# Binder design against a putative ribonucleotide transport ATP-binding protein

The target was the putative ribonucleotide transport ATP-binding protein mkl, from Bacteria.

Target sequence: MIEVRDLWKSFGTNQVLKGITLDVPKGNTYVVLGGSGSGKTVLMKHVIGLLKPDRGTVRVGEHEISTLTGRELNEARRMFGMVFQGAALFDSMNVFDNVAFPLREKRRGTRLAAAEVRKRVIDKLAVVDLGEEVLGRWPAELSGGMRKRVALARALVSDPQVVLYDEPTTGLDPITTNYVDEMIVHAKERLGITSMVISHDIASAFRVADRLAVLYDGHLAAEGTPAEVRQSKDPFVQRFLSTWFEKQ

Starting binder sequence: QDDDDDDDDDEDYADLIWTAMMLAFFLGGEEARRLFRRDPGSLSRAELRALVEKLEAAFERRLEEEER

All structures here were computed, and changes in binding were scored by a model on those predicted interfaces; nothing was measured.

## 1. Candidate F26Q

The starting design served as the first reference. This swap replaced F26, in the binder's first helix, with glutamine. With Q26 in place, the complex was predicted to be less stable. In the reference, F26 sat in a pocket formed by the target's T41, K45, I48, L50 and M82. The variant's predicted pose was too uncertain to show what Q26 touched. A likely reason is that a polar amide suits this largely greasy pocket less well than an aromatic ring. The reference kept F26.

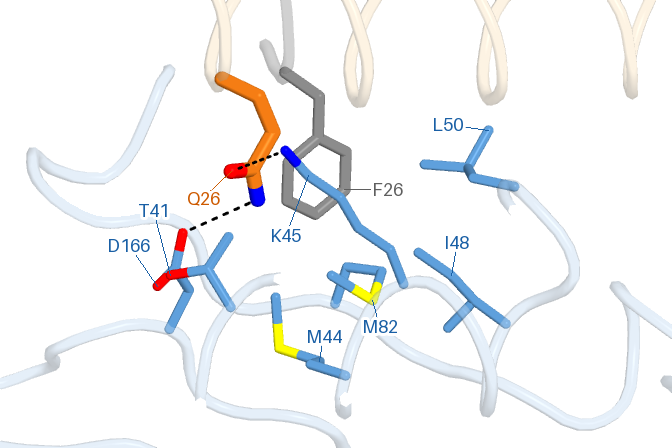
Close-up of F26Q, with the old side chain in gray, the new one in orange and the target's T41, M44, K45, I48, L50, M82 and D166 in blue. Throughout, dashed lines are the polar contacts of just the one model drawn; the text follows the consensus of the predictions, so the two can differ.

## 2. Candidate D15A, T19V, E67R

Two swaps fell in helix 1 (D15A and T19V) and one in helix 3 (E67R). Taken together, they appeared to disfavor binding. In the reference, D15 formed a salt bridge with the target's R78, T19 made only slight contact with N74 and R77, and E67 lay against F11. The new pose was not predicted confidently, so the replacement contacts cannot be read. Losing the negative charge opposite R78 may have contributed, but the three swaps were not separated. None was carried forward.

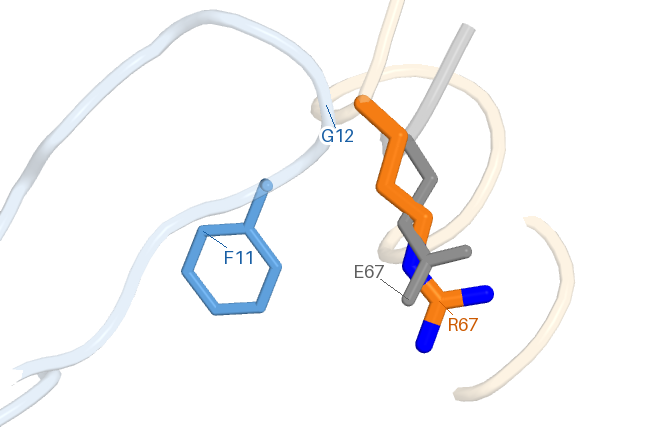
Close-up of E67R beside the target's F11 and G12.

## 3. Candidate D8T, L63V, E66D

D8T lay in the binder's N-terminal loop, while L63V and E66D were in helix 3. What this candidate did to predicted binding, relative to the reference, was essentially nothing. L63 had rested on the target's F11 and L51, and V63 kept only F11. E66 had covered F11, whereas the shorter D66 held no lasting contact. T8 brushed R71, and the unchanged D12 lost its packing against R107. The losses looked modest, perhaps because V63 still offered F11 a greasy surface. The reference stayed as it was.

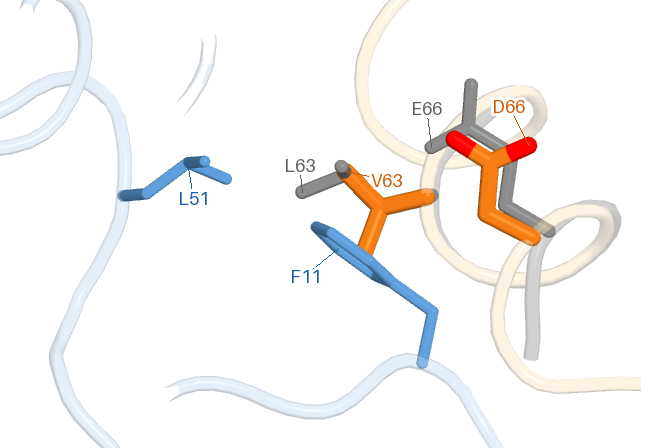
Close-up of L63V and E66D beside the target's F11 and L51.

## 4. Candidate L23A

This swap cut L23, in helix 1, back to alanine. The computed effect on target engagement was a reduction relative to the reference. L23 had a single partner, the target's L50, against which it made a hydrophobic contact. The variant gave no trustworthy pose, so any contact made by A23 remained unknown. Alanine is probably too small to fill the space that leucine occupied beside L50. L23 was retained.

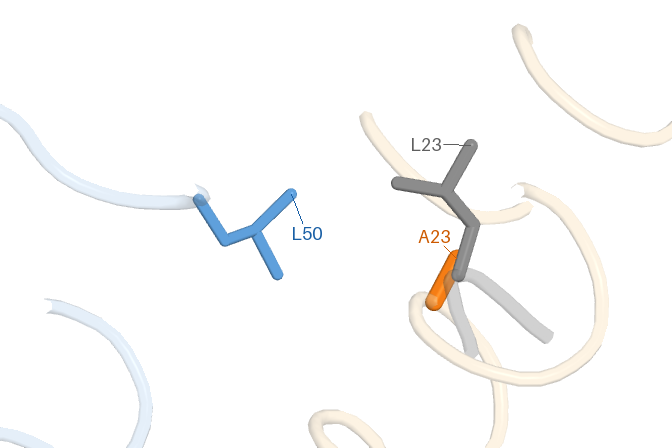
Close-up of L23A beside the target's L50.

## 5. Candidate D7N, R38K, L63I

D7N was in the N-terminal loop, R38K in the loop after helix 2, and L63I in helix 3. For this combination, the model expected binding to hold. N7, like D7, had no lasting target contact. R38 had bonded to the target's S92 through its own backbone, and that hydrogen bond was missing with K38. I63 kept L51 but not F11. Elsewhere, E67 gained a backbone-to-backbone hydrogen bond with G12, while D12 lost R107 and F36 lost its backbone bond with D91. The gain may have offset some of the losses. No swap was adopted.

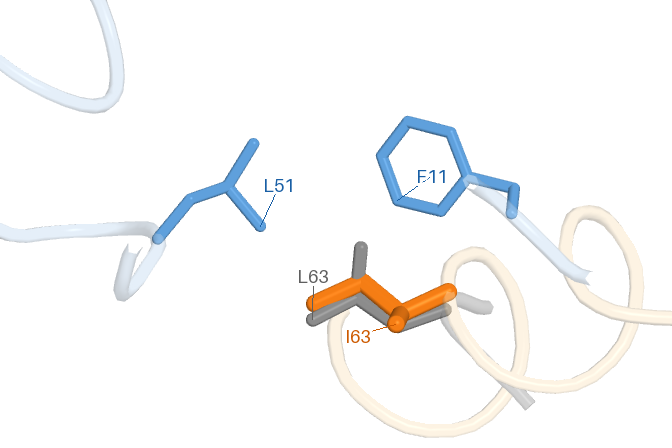
Close-up of L63I beside the target's F11 and L51.

## 6. Candidate Y13W

This swap changed one aromatic residue for a larger one near the start of helix 1. With W13 in the binder, the complex was predicted to be more stable. Y13 had made no lasting contact with the target; W13 lay against F101 and R104. I17 also gained contact with F90, although F59 lost its packing on K45. The broader ring probably offered more surface to an aromatic and a cationic neighbor, both of which suit tryptophan. W13 became part of the reference.

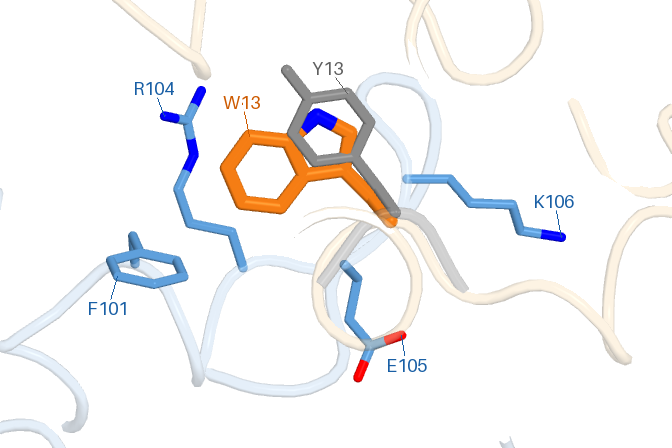
Close-up of Y13W beside the target's F101, R104, E105 and K106.

## 7. Candidate D7G, F26I, L63F

This candidate combined D7G in the N-terminal loop, F26I in helix 1 and L63F in helix 3. Together, the swaps appeared to disfavor binding strongly, by a large predicted margin. D7 had no lasting target contact, F26 filled the pocket of T41, K45, I48, L50 and M82, and L63 rested on L51. None of the new side chains could be placed confidently. Isoleucine is greasy but smaller than phenylalanine and not aromatic, so a poorly filled pocket is one plausible reason; the contribution of L63F is unresolved. The reference kept all three original residues.

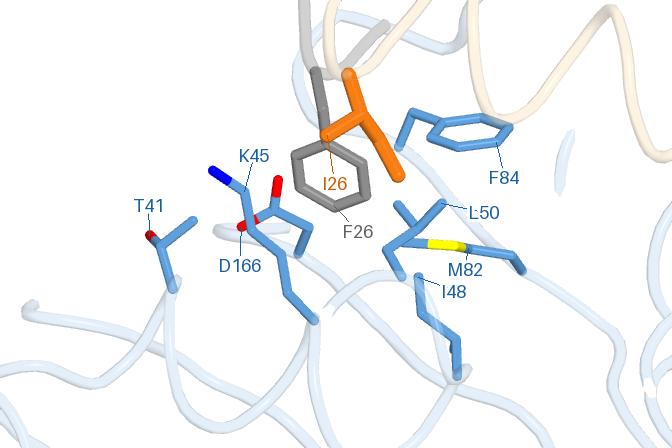
Close-up of F26I, with the variant laid onto the earlier design's pose, beside the target's T41, K45, I48, L50, M82, F84 and D166.

## 8. Candidate F25Y

This swap added a hydroxyl group to the aromatic ring at position 25, in helix 1. What it did to predicted binding, relative to the reference, was improve it. F25 had lain against the target's F84, Q85 and D166. Y25 kept all three neighbors, and its side chain added hydrogen bonds to D166 and to the backbone of Q85. The hydroxyl probably satisfied polar groups that phenylalanine had left without a partner. Y25 joined W13 in the reference.

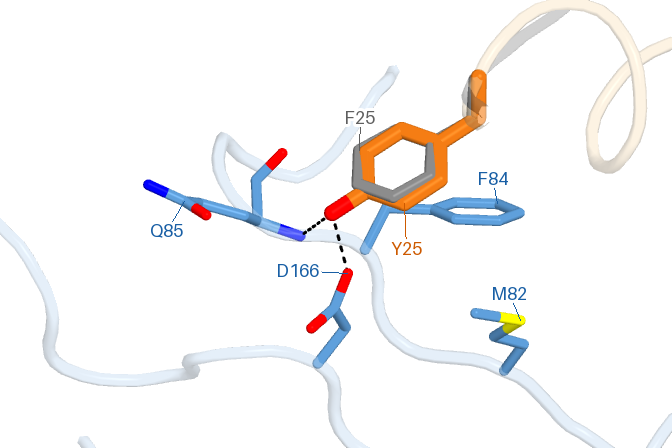
Close-up of F25Y beside the target's M82, F84, Q85 and D166.

## 9. Candidate M21T, G41S, R45H

M21T was in helix 1, G41S in a loop and R45H at the start of helix 3. The computed effect on target engagement was comparable to the reference. M21 had spanned the target's F84, F90 and F101, while T21 reached only F84. S41 brushed R104 much as G41 had. R45 had packed against R107 despite their like charges, and H45 made no lasting contact. Relief of that repulsion may have balanced the smaller greasy contact at position 21, but the swaps were not tested apart. The reference was unchanged.

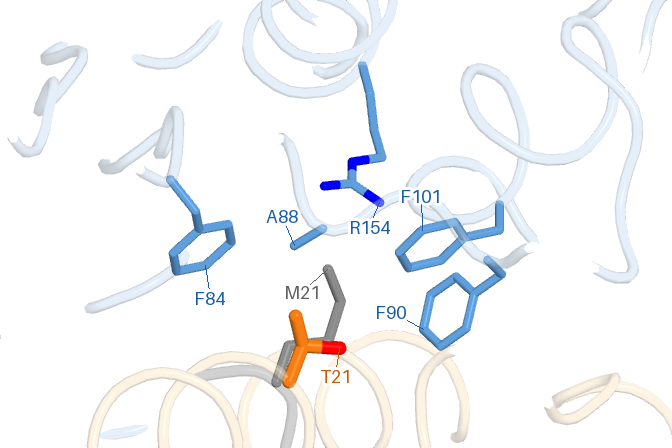
Close-up of M21T beside the target's F84, A88, F90, F101 and R154.

## 10. Candidate E67I

This swap exchanged a charged residue for a greasy one in helix 3. For E67I, the model expected binding to hold. In the reference, E67 lay against the target's F11, and its side chain formed a hydrogen bond to the backbone of G12. I67 kept F11 but could not make that bond. D10, far along the chain, also lost a salt bridge with R71. Isoleucine's better match to F11 may have made up for the lost polar contacts. E67 stayed in the reference.

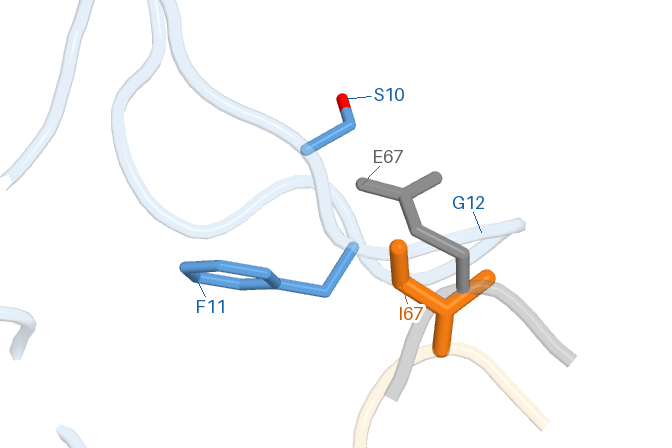
Close-up of E67I beside the target's S10, F11 and G12.

## 11. Candidate W18R, M22I, F59Y

W18R and M22I were one turn apart in helix 1, and F59Y was in helix 3. With all three in place, the complex was predicted to be more stable. W18 had rested on the target's F84, F101, P102 and R154; R18 lay along R77 and R78 instead. M22 had touched I48, R77 and F84, whereas I22 settled among I48, L50 and M82. Y59 kept L50 but lost L51. T19 gained N74, while D10 lost its salt bridge with R71 and F26 lost I48. The greasy setting of I22 is one plausible source of the gain. Placing R18 beside two arginines does not explain it, and no swap can be credited alone. All three entered the reference.

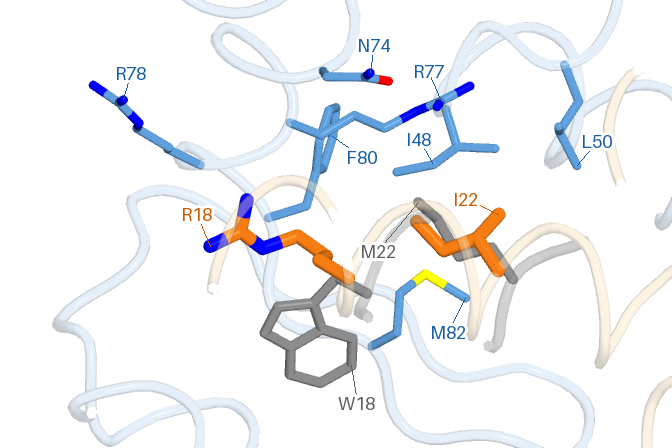
Close-up of W18R and M22I beside the target's I48, L50, N74, R77, R78, F80 and M82.

## 12. Candidate A14G

This swap removed the small side chain of A14, in helix 1. Taken on its own, it appeared to be binding-neutral. A14 had only grazed the target's P102, and G14 only grazed R104. R18 gained a side-chain hydrogen bond to the backbone of R77, yet this brought no predicted improvement. The original side chain probably offered too little surface for its loss to matter. A14 was kept.

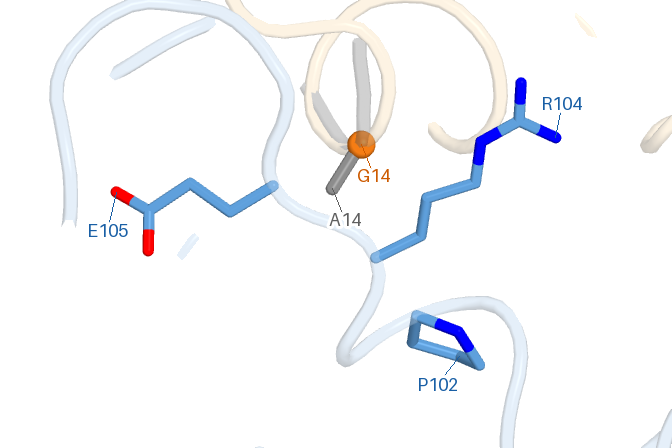
Close-up of A14G beside the target's P102, R104 and E105.

## 13. Candidate F36Q, P40V, E66M

F36Q was in helix 2, P40V in the loop that follows and E66M in helix 3. What this candidate did to predicted binding, relative to the reference, was essentially nothing. F36 had touched the target's A88 and F90; Q36 kept A88 and the backbone-to-backbone hydrogen bond with D91. V40 held F90 but lost M93, and M66 stayed on F11. D15 lost its packing on R78, T19 lost N74, and D39 lost its backbone bond to S92. The contacts alone do not explain why so many small losses cost nothing. The reference stood.

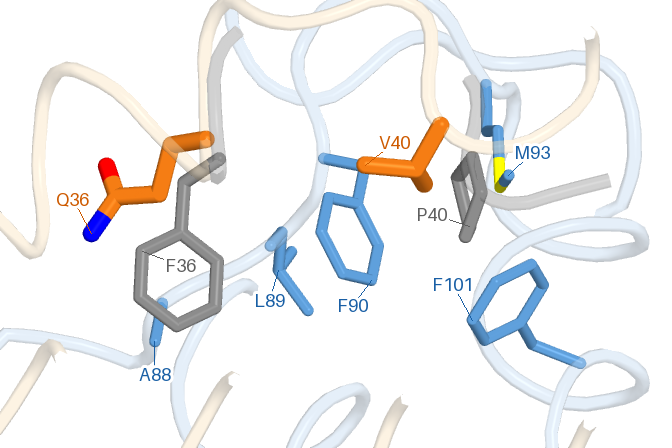
Close-up of F36Q and P40V beside the target's A88, L89, F90, M93 and F101.

## 14. Candidate E11L, D12S, P40V

E11L and D12S sat in the loop before helix 1, and P40V in the loop after helix 2. The computed effect on target engagement was again comparable to the reference. E11 had packed on the target's R71 and formed a hydrogen bond to N74; L11 touched both residues without the bond. D12 had sat near the like-charged E105, and S12 only grazed E105 and its neighbors R104 and K106. V40 kept F90 but not M93, and D39 lost its backbone bond to S92. Easing the repulsion at E105 may have offset the lost polar contacts. No swap was adopted.

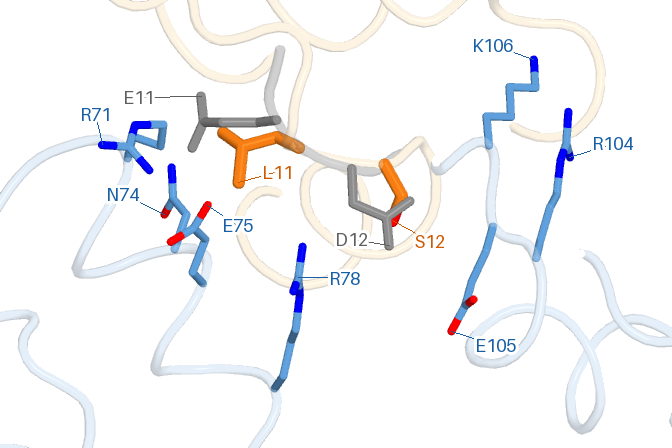
Close-up of E11L and D12S beside the target's R71, N74, E75, R78, R104, E105 and K106.

## 15. Candidate I17L

This swap exchanged one branched greasy residue for another in helix 1. For I17L, the model expected binding to hold. I17 had lain against the target's F101, and L17 touched both F101 and F90. The added contact brought no predicted gain, perhaps because the two side chains are so alike in size and greasiness. I17 remained.

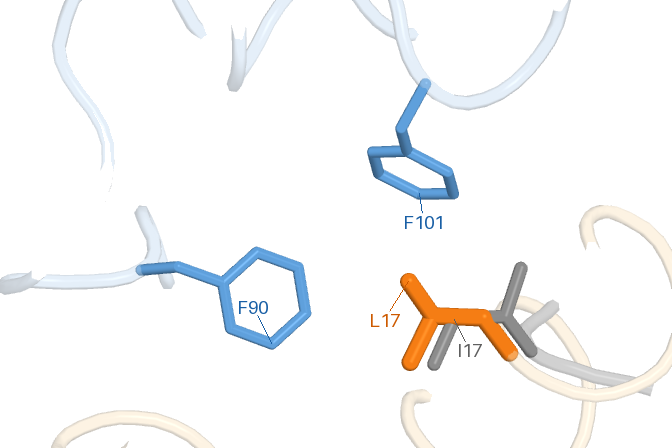
Close-up of I17L beside the target's F90 and F101.

## 16. Candidate M21Q

This swap placed a polar amide at position 21, in helix 1. With Q21, the complex was predicted to be less stable. M21 had touched the target's F84, F90 and F101. Q21 kept the first two but lost F101, and L35 in helix 2 lost its contact with F90. Glutamine probably suits this cluster of aromatic rings less well than methionine, which is similar in length but greasy. M21 was retained.

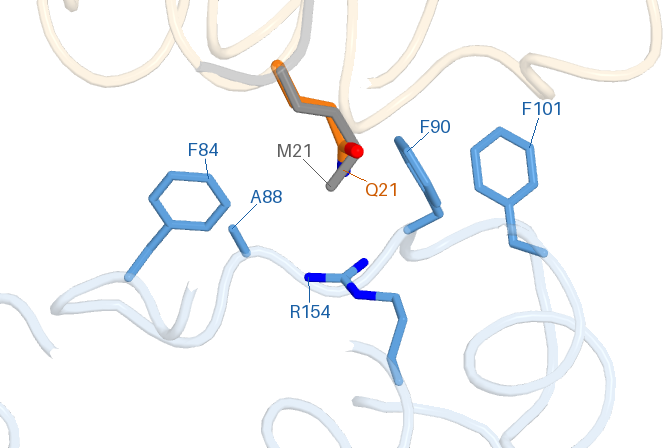
Close-up of M21Q beside the target's F84, A88, F90, F101 and R154.

## 17. Candidate D10E

This swap lengthened an acidic side chain in the N-terminal loop. Taken on its own, it appeared to be binding-neutral. D10 had no lasting contact in the reference, while E10 formed a hydrogen bond to the target's R71 through its own backbone. Since the charge was unchanged and the new bond did not involve the side chain, the swap itself may have altered little. D10 was kept.

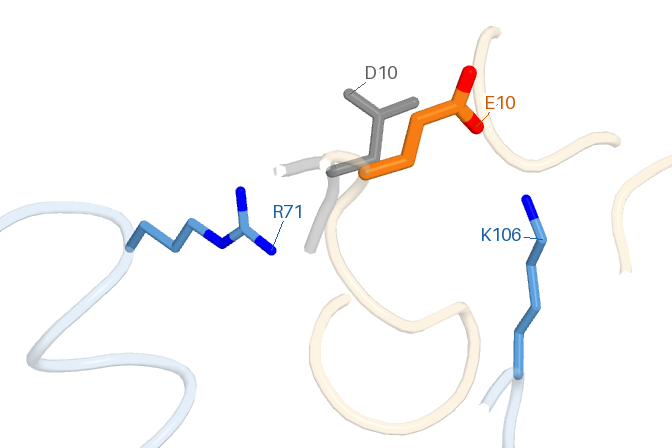
Close-up of D10E beside the target's R71 and K106.

## Final design

The best design was the reference that emerged from candidate 11, carrying Y13W, W18R, M22I, F25Y and F59Y. It was predicted to bind far better than the starting design, with a confidently modelled interface.

Final binder sequence: QDDDDDDDDDEDWADLIRTAMILAYFLGGEEARRLFRRDPGSLSRAELRALVEKLEAAYERRLEEEER

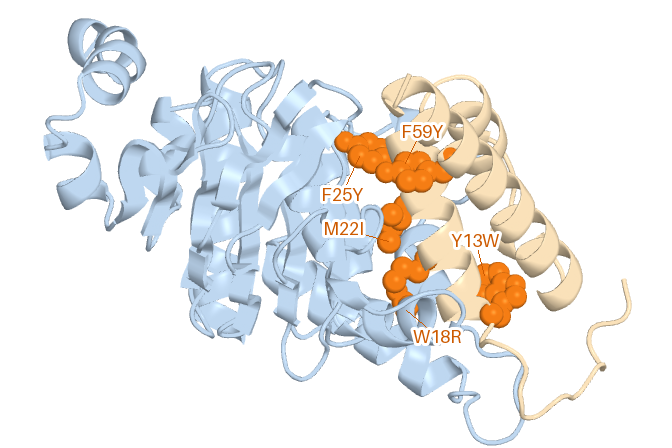
The whole final complex, with the target in pale blue, the binder in pale orange and the side chains that differ from the start as orange spheres.

## What this target wants from a binder

The predictions favor a binder whose first helix carries most of the interface. Position 26 calls for a large aromatic side chain in the pocket of T41, K45, L50 and M82: glutamine alone was predicted to weaken binding, and isoleucine appeared in a combination that fared far worse. Position 23 needs more bulk than alanine against L50. Position 25 favors tyrosine, which pairs an aromatic face with hydrogen bonds to Q85 and D166. Position 13 favors tryptophan beside F101.

Position 21 favors a greasy side chain such as methionine near F84, F90 and F101. Glutamine was predicted to hurt there, although threonine passed without loss in a combination. R18, I22 and Y59 are favored as a set, their separate effects unknown. An acidic residue at position 15 makes sense opposite R78, but its removal was tested only alongside other swaps.

The edges looked more forgiving. Position 17 accepted leucine, position 14 glycine, position 10 glutamate and position 67 isoleucine, each alone. Changes at positions 11, 12, 36, 40 and 66 were tolerated in combinations, as were valine and isoleucine at position 63; phenylalanine there remains doubtful.

The main things to avoid are polar or shortened side chains where helix 1 meets the target's greasy pocket. Extra contacts at the edges are no guarantee of stronger predicted binding.